Side-chain substitutions in a minibinder designed against a sulfatase-modifying factor enzyme-like domain

A leucine on a strand of the target lay between two binder helices, in a site ringed by charged residues. The target was a sulfatase-modifying factor enzyme-like domain-containing protein from Desulfobacterales, and the minibinder had 74 residues. All structures and outcomes came from computational prediction, and no binding was measured.

Target sequence: MSKTRTNSIGMVLVYIPSGSFVMGGDEIAEQADEMERPRHRVIIDRPFYLGRYLVTQSQWKAVMKNNPSHFVGPSHPVEQVSFHDVHQFIDILNKQENTRAYRLPYEAEWEYAARANNQTTYCFGNDIKNLEKYAWFRKNSGKTTHPVGTLAPNVWGLYDIHGNVHEWCEDWFDKKYYSNSPKKNPTGPKKGLAKSLRGGDWGSEDWHCRCASRSLGSPDRRGNRLGFRLLFME

Starting binder sequence: MYTLDTFRDMIRNARNPRHRRIAKKALRAALNMLGIDDPEASDEAAGWLSAETKQRRLRYVYLIFGGEYEAARQ

Backbone model:
């Protein structure tokens, strides 16, 4: 159904249309943290492609010729990768494909794609009993990552947008950014101490897996809960 | 003076579900800022960081979460 492309390392990317959405979480409906407020309208004014799956260990190995991951499996998400390691991967992949189009998503692009035109707590709605159909998280993960794409996708065809591993975004994290966010294509503040992380992971409780949930990590951090998915923009 | 125990104490002293959620998120952020995987490890597990860098990073985490944590105590 969804328009896709497949790149040189077997990565499938899903077409995400331009549009607008309300970013952030509602304090009453989902007990949104201060950092997830205020809700505000964001315009994503160009379409892009976003990885159907988290980047896998086999895809990482094809580019970087190593596997840093703690939980070994070729179809598991790669983890134990810092923000800097991820940029090195992207630089090499761009060079291999003679392009500059690969990058990390910005936080707003991530949330837009995760919601897939829904304003609900999760991509599928508000009923937390359904989360285990979509996410590997604390309740069902057995304290490990799992192969990508084995649970249900959101309506735009993106897998593991909730759980499995947290996902690096390009933005510097700023707790108060939403109050002064530009409407069109926000990219975060110019400086910071931590990068934004999204999506929750195999150790996360349900609340931390919400579309609106935000987290942060030092760009030099490597951890068994941290990976990424790629964005491609022509 | 901030340590990982600062954030563990926030969890231990939490009085309601919102309070506890904020505290747990703060500990995870602190671990992420120090590069520590083991949630039970001491700050000394980040031996590659100077004491000054650890303090700067942990203070940053406290500035992010501490106000909301204290407000949620009720």
């Amino acid at each position: 159904m969804s328009k896709t492309r497949t790149n040189s390392i077997g990565m499938v990317l899903v077409y995400i249309p331009s549009g607008s959405f309300v970013m952030g979480g509602d304090e009453i409906a989902e007990q949104a943290d201060e950092m997830e407020r205020p809700r505000h309208r964001v315009i994503i004014d160009r379409p892009f492609y976003l990885g159907r799956y988290l980047v896998t260990q086999s895809q990482w190995k094809a580019v970087m010729k190593n596997n840093p991951s703690h939980f070994v499996g070729p179809s598991h998400p790669v983890e134990q990768v810092s923000f800097h390691d991820v940029h090195q991967f992207i630089d090499i992949l761009n060079k291999q494909e003679n392009t500059r189009a690969y990058r990390l998503p910005y936080e707003a692009e991530w949330e837009y794609a995760a919601r897939a035109n829904n304003q609900t707590t999760y991509c599928f709605g508000n009923d937390i009993k359904n989360l285990e159909k979509y996410a590997w998280f604390r309740k069902n993960s057995g304290k490990t990552t799992h192969p990508v794409g084995t649970l249900a996708p959101n309506v735009w065809g993106l897998y593991d947008i909730h759980g499995n591993v947290h996902e690096w975004c390009e933005d510097w994290f700023d707790k108060k950014y939403y109050s002064n966010s530009p409407k069109k294509n926000p990219t975060g503040p110019k400086k910071g101490l931590a990068k934004s992380l999204r999506g929750g992971d195999w150790g996360s409780e349900d609340w931390h897996c919400r579309c609106a949930s935000r987290s942060l990590g030092s760009p030099d951090r490597r951890g068994n809960r941290l990976g990424f998915r790629l964005l491609f923009m022509e | 003076m901030y340590t990982l125990d600062t954030f563990r104490d926030m969890i231990r002293n939490a009085r309601n579900p919102r309070h506890r959620r904020i505290a747990k998120k703060a500990l995870r952020a602190a671990l992420n800022m120090l590069g520590i995987d083991d949630p039970e490890a001491s700050d000394e597990a980040a031996g590659w960081l100077s004491a000054e860098t650890k303090q700067r990073r942990l203070r940053y985490v406290y500035l992010i979460f501490g106000g909301e944590y204290e407000a949620a105590r009720q």

That leucine, target L216, met A29 and N32 from binder helix 2 and Y60 and F65 from helix 3. Each mutant of the binder was compared with the incumbent, the best design up to that point, which was initially the starting sequence.

The first mutant combined R18->L and R21->F in helix 2. R18 had formed a salt bridge with target E27, near target R37, while R21 had hydrogen-bonded to target Q31 and rested against it and W207. The mutant ranked far lower and could not be placed reliably on the target. Hydrophobic side chains cannot supply those polar bonds, a plausible cause, although the two substitutions were not separated.

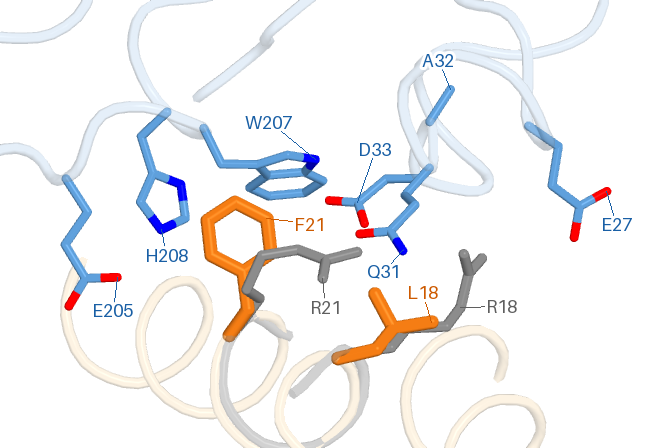
R18->L and R21->F are overlaid on the incumbent's pose near target E27, Q31 and W207, with old side chains gray, new ones orange and target residues blue. Dashes in these pictures mark polar contacts in a single prediction; the description keeps to bonds found in a majority of the models.

K25->R in helix 2 was paired with L63->F in helix 3. K25 had formed salt bridges with target D33 and E36, touched H208 and hydrogen-bonded to the R214 backbone, whereas L63 had only grazed target K175. Predicted affinity fell sharply, and no dependable binding mode emerged. Arginine's broader tip may not fit where the lysine's amine did, but the phenylalanine could also have been responsible.

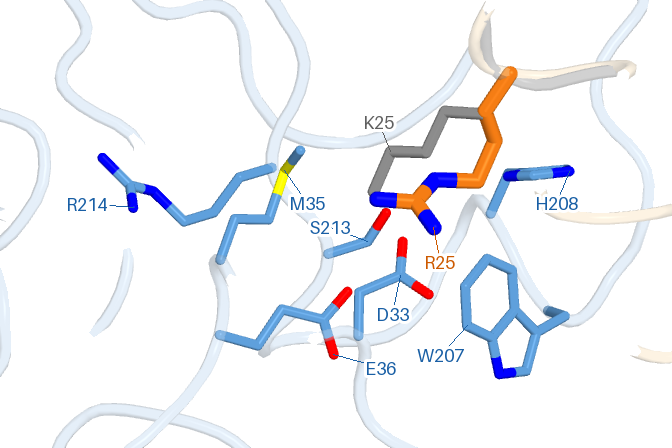
K25->R is overlaid on the incumbent's pose among target D33, E36, H208 and R214.

Another mutant carried D37->G and I64->M. D37, in the loop after helix 2, had engaged target R221 by a salt bridge, Q80 and the N224 backbone by hydrogen bonds, and G223 by packing. I64, in helix 3, had lain against target F173 with a backbone hydrogen bond to K175. This pair ranked much worse, leaving the binder's position uncertain. Loss of the well-connected carboxylate offered a likely explanation, though the methionine was not tested alone.

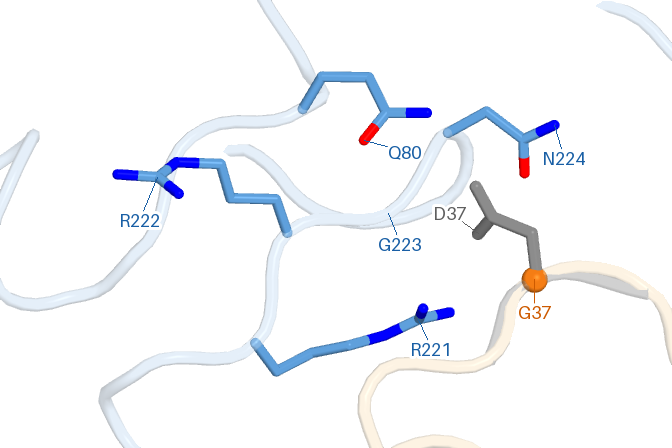
D37->G is overlaid on the incumbent's pose beside target Q80, R221, G223 and N224.

E68->Y changed a helix 3 glutamate that had sat against target D33 and E34, despite their shared charge, and hydrogen-bonded to the E34 backbone. The modelled interaction became far weaker, with no trustworthy pose. Removing an apparent charge repulsion was therefore not enough, and the rigid aromatic ring may have been hard to accommodate there.

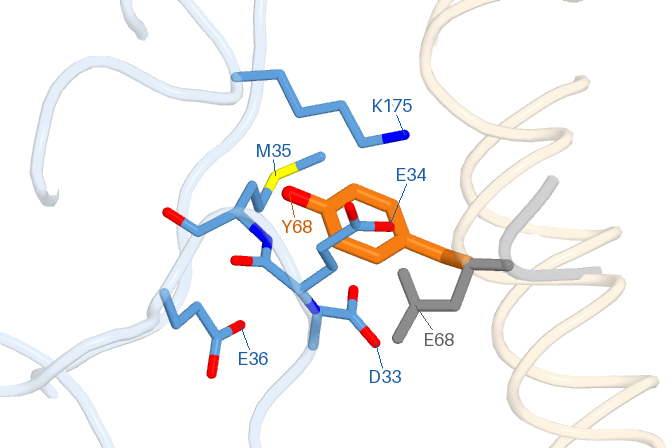
E68->Y is overlaid on the incumbent's pose next to target D33, E34 and M35.

I64->L altered the branching of the side chain resting on target F173. The ranking was essentially unchanged, and the incumbent stayed. Leucine kept that contact and the backbone bond to target K175, and also packed against K175 and L216, while binder F65 lost touch with L216. The gain and loss may have offset each other.

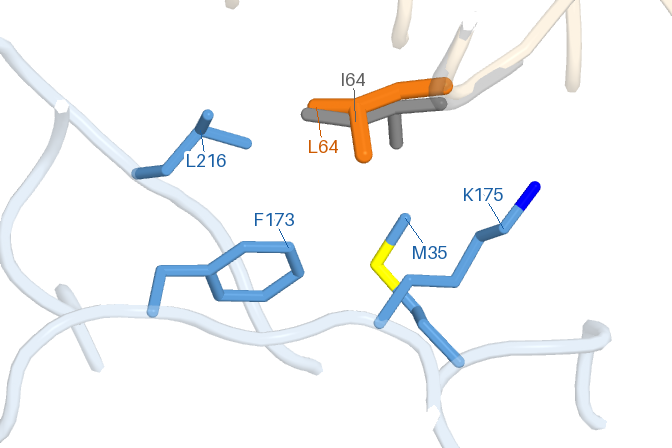
I64->L is shown with target M35, F173, K175 and L216.

R28->K was tested with E68->V. R28, in helix 2, had leaned on target R225 and lain near R221, both of like charge, and E68 had bordered the target's acidic D33 and E34. The mutant ranked far below the incumbent and had no reliable placement. Valine cannot form side-chain hydrogen bonds and is poorly suited to helices, but the lysine may have shared the blame.

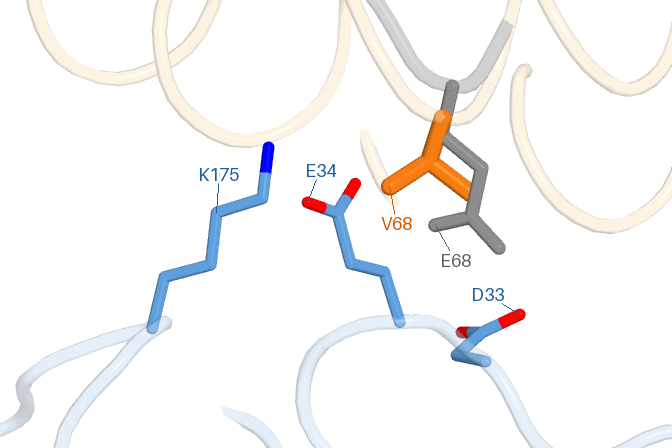
E68->V is overlaid on the incumbent's pose near target D33, E34 and K175.

P39->D replaced a loop proline that had no persistent contact with the target. Predicted affinity held about level, and the substitution was not retained at this stage. The aspartate formed a salt bridge with target R225. One such pair may add little when it must compete with water.

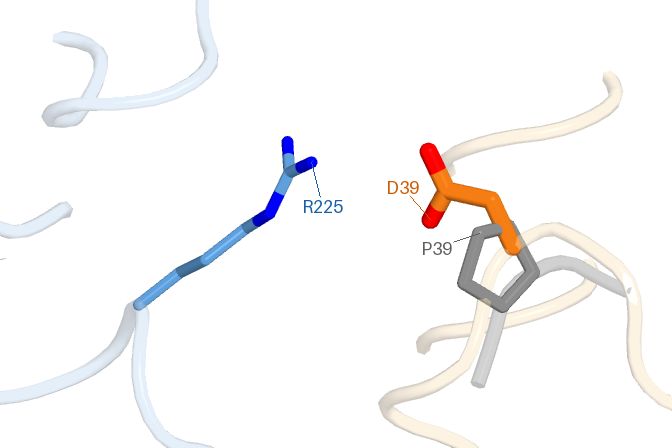
P39->D is shown with target R225.

Y60->I and E68->K were made together in helix 3. Y60 had covered target L193 and L216, and E68 had hydrogen-bonded to the target E34 backbone. A large drop in rank followed, and the complex was no longer predicted with confidence. Lysine should complement the nearby acids, so shortening the hydrophobic side chain at position 60 was a reasonable suspect, though an unconfirmed one.

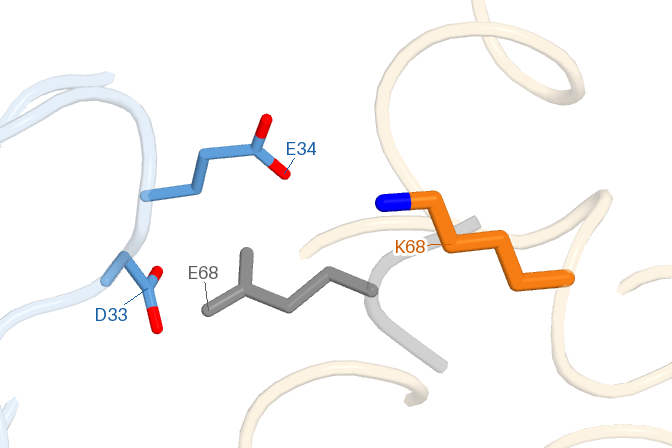
E68->K is overlaid on the incumbent's pose beside target D33 and E34.

S42->D changed a loop serine that had not steadily touched the target. The mutant ranked about the same and was set aside. The aspartate also found no partner, which probably explained the lack of effect.

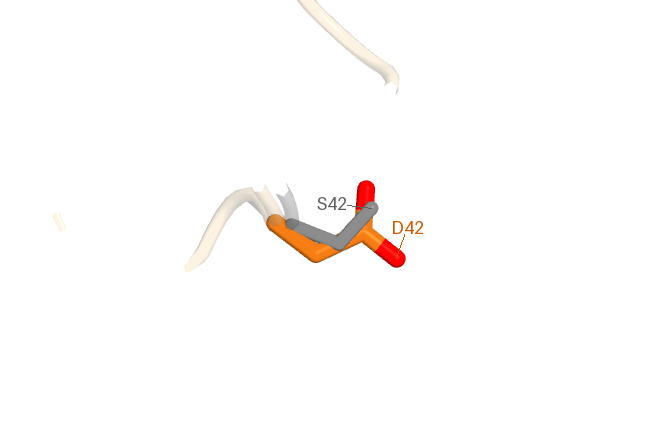
S42->D is shown, with no target residue near enough to draw.

P39->D and I64->L were then combined, replacing the uninvolved loop proline and the isoleucine on target F173. The modelled interaction grew stronger, and this mutant became the incumbent. D39 paired with target R225, and L64 reached target F173, K175 and L216, again displacing the contact of binder F65 with L216. Each substitution had been roughly neutral alone, suggesting that small gains in separate parts of the interface had added up.

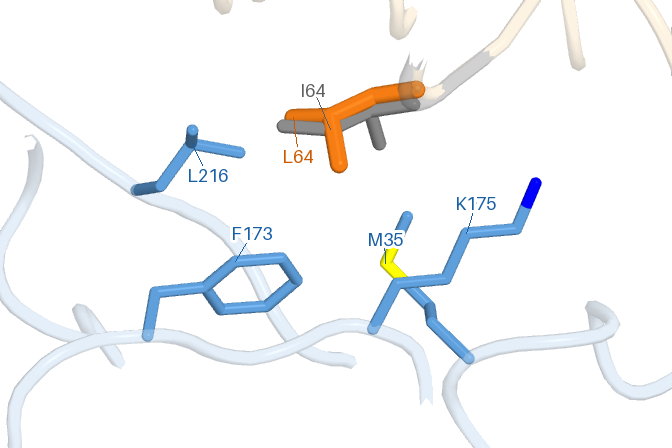
I64->L is shown in the double mutant with target M35, F173, K175 and L216.

L63->D put an acid in place of the helix 3 leucine that only brushed target K175. There was no appreciable change in rank, and leucine was kept. The aspartate remained just as marginal, apparently too poorly placed to form a salt bridge with the lysine.

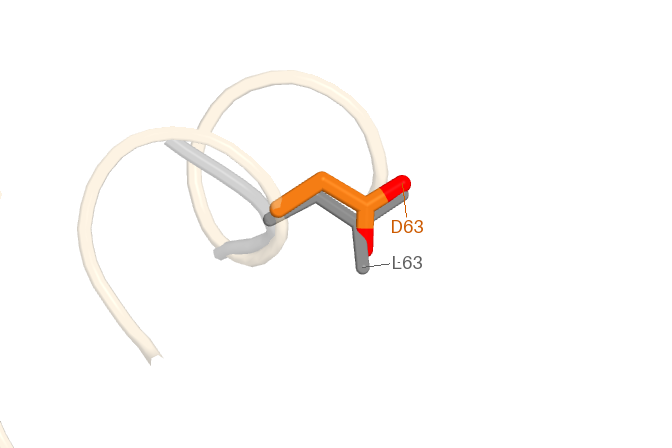
L63->D is shown, with no target residue close enough to appear.

W48->D replaced a loop tryptophan that lacked any lasting target contact. Predicted affinity rose, and the substitution joined D39 and L64 in a new incumbent. D48 formed a salt bridge with target R221, which also gained a backbone hydrogen bond from binder L34 and packing from L49. The arginine gave up its bonds to binder N32 and D37 and lay near binder R57 instead of R28. The new acid seemed to have drawn R221 into a more favorable setting.

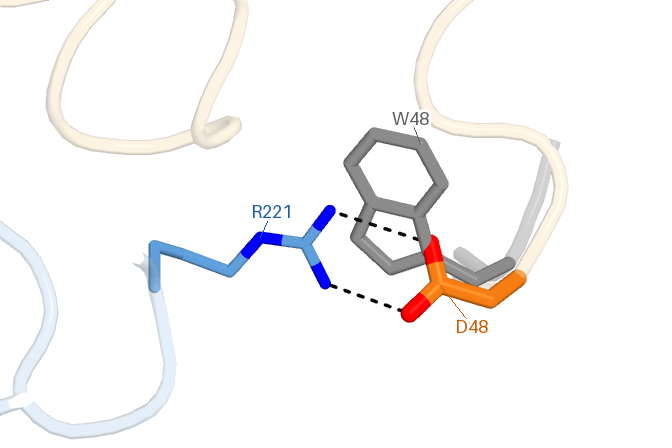
W48->D is shown with target R221.

R57->Y accompanied E68->R in helix 3. R57 had hydrogen-bonded to target S218 and formed a salt bridge with D220, near R221, while E68 had rested on target D33 and E34. The mutant ranked level with the incumbent and did not replace it. Y57 kept a hydrogen bond to target S218 and packed against it and L193, but lacked the salt bridge. R68 paired with target E34 while approaching the like-charged K175. These exchanges may have balanced out, and they showed that E68 was replaceable in this background.

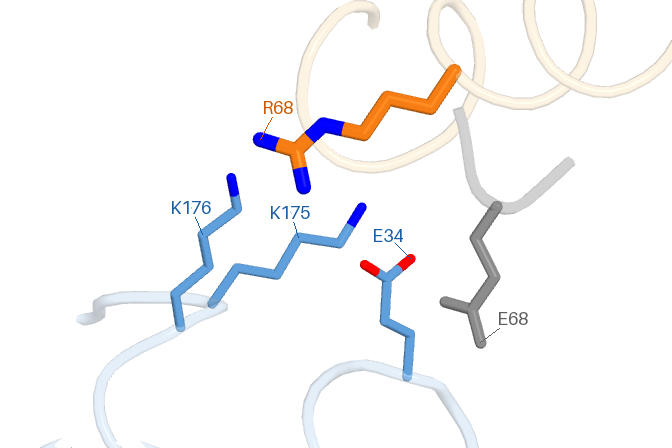
E68->R is shown with target E34, K175 and K176, with the previous binder overlaid on the new pose.

L34->T in helix 2 was combined with L64->F. The backbone of L34 had hydrogen-bonded to target R221, and L64 had fitted against target F173, K175 and L216. The modelled interaction weakened greatly. T34 made no steady contact, and F64 touched target M35 in place of L216. The salt bridges of binder D39 and D48 disappeared, as did the D37 bond to the target N224 backbone. Either a distorted helix end or the bulkier ring could have shifted the binder's loop.

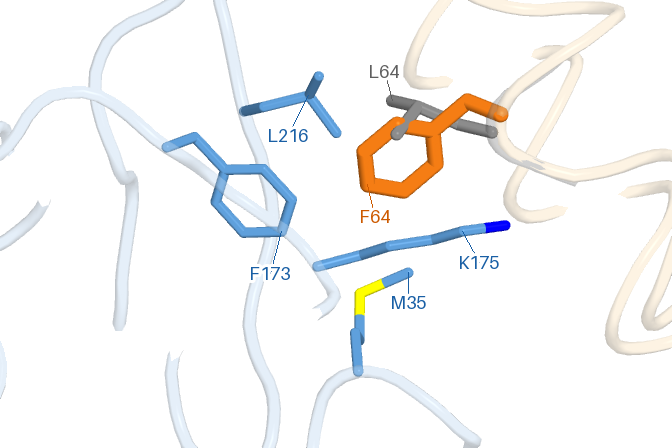
L64->F is shown with target M35, F173, K175 and L216.

R28->Y removed the helix 2 arginine that lay against target R225. The mutant ranked worse. Tyrosine still touched R225 and hydrogen-bonded to target H166 and D201, but binder R21 and K25 lost their packing against target Q31 and W207, respectively. Fitting the ring may have nudged the helix enough to outweigh the new bonds.

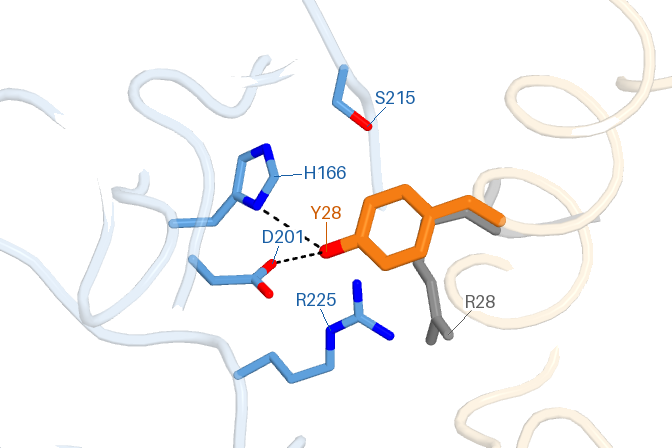
R28->Y is shown with target H166, D201, S215 and R225.

K24->E and L49->Y were introduced together. K24, in helix 2, had formed a salt bridge with target E205, and the loop residue L49 had rested on target R221. Predicted affinity fell. E24 hydrogen-bonded to target H208 but faced E205 with a like charge. Y49 bonded to target D220, and binder L34 and D48 lost their links to R221. Both the charge reversal and the loop rearrangement could have contributed.

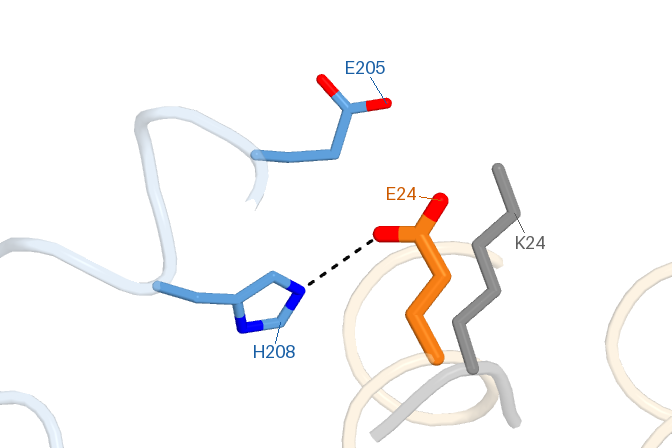
K24->E is shown with target E205 and H208.

R28->K was also examined alone, keeping a positive charge where the arginine had pressed against target R225. This mutant ranked lower than the incumbent. Lysine gained a salt bridge with target D201 and remained near R225, but no longer packed on it. Arginines can stack through their flat guanidinium groups despite sharing a charge, and neither lysine nor tyrosine may have reproduced that fit.

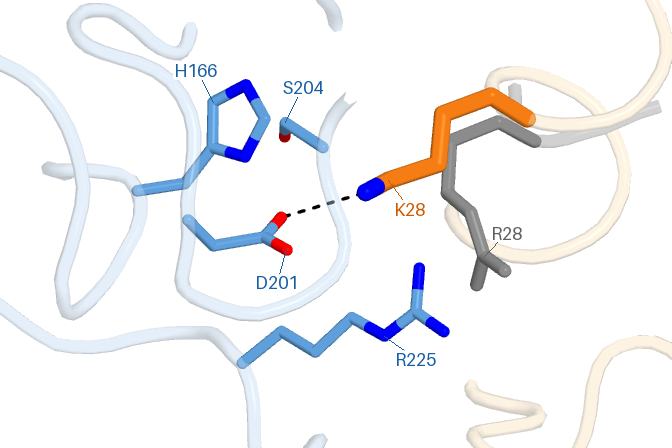
R28->K is shown with target H166, D201, S204 and R225.

The best design overall carried P39->D, W48->D and I64->L. It ranked far above the starting sequence, and its interface was predicted with confidence.

Final binder sequence: MYTLDTFRDMIRNARNPRHRRIAKKALRAALNMLGIDDDEASDEAAGDLSAETKQRRLRYVYLLFGGEYEAARQ

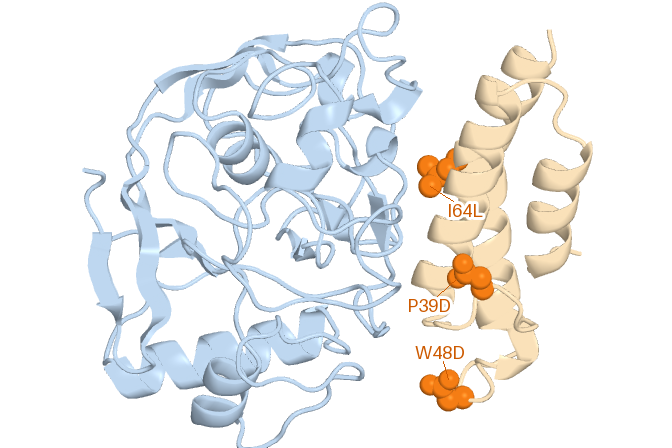
The final complex is shown with the target pale blue, the binder pale orange and the side chains that differ from the start as orange spheres.

The predictions favored a binder with a hydrophobic center and charges matched to the rim of the site. At the center, binder A29, M33, Y60 and L64 covered the target surface around F173, L193, A194 and L216. In the binder's loop, aspartates at 39 and 48 suited target R225 and R221, with D37 hydrogen-bonding to Q80 and N224, while acids without a partner, at 42 and 63, added nothing evident. Helix 2 presented R18, K24 and K25 to target E27, E205 and the D33/E36 pair, and R21 to Q31 and W207, although these roles were probed only in double mutants.

The predictions also favored arginine over lysine or tyrosine at binder position 28, and glutamate over tyrosine at 68, so a like-charge contact was not in itself a reason to substitute. They argued against trading the basic residues of helix 2 for hydrophobic or acidic ones, shortening Y60, or disrupting the loop contacts with the target's arginines.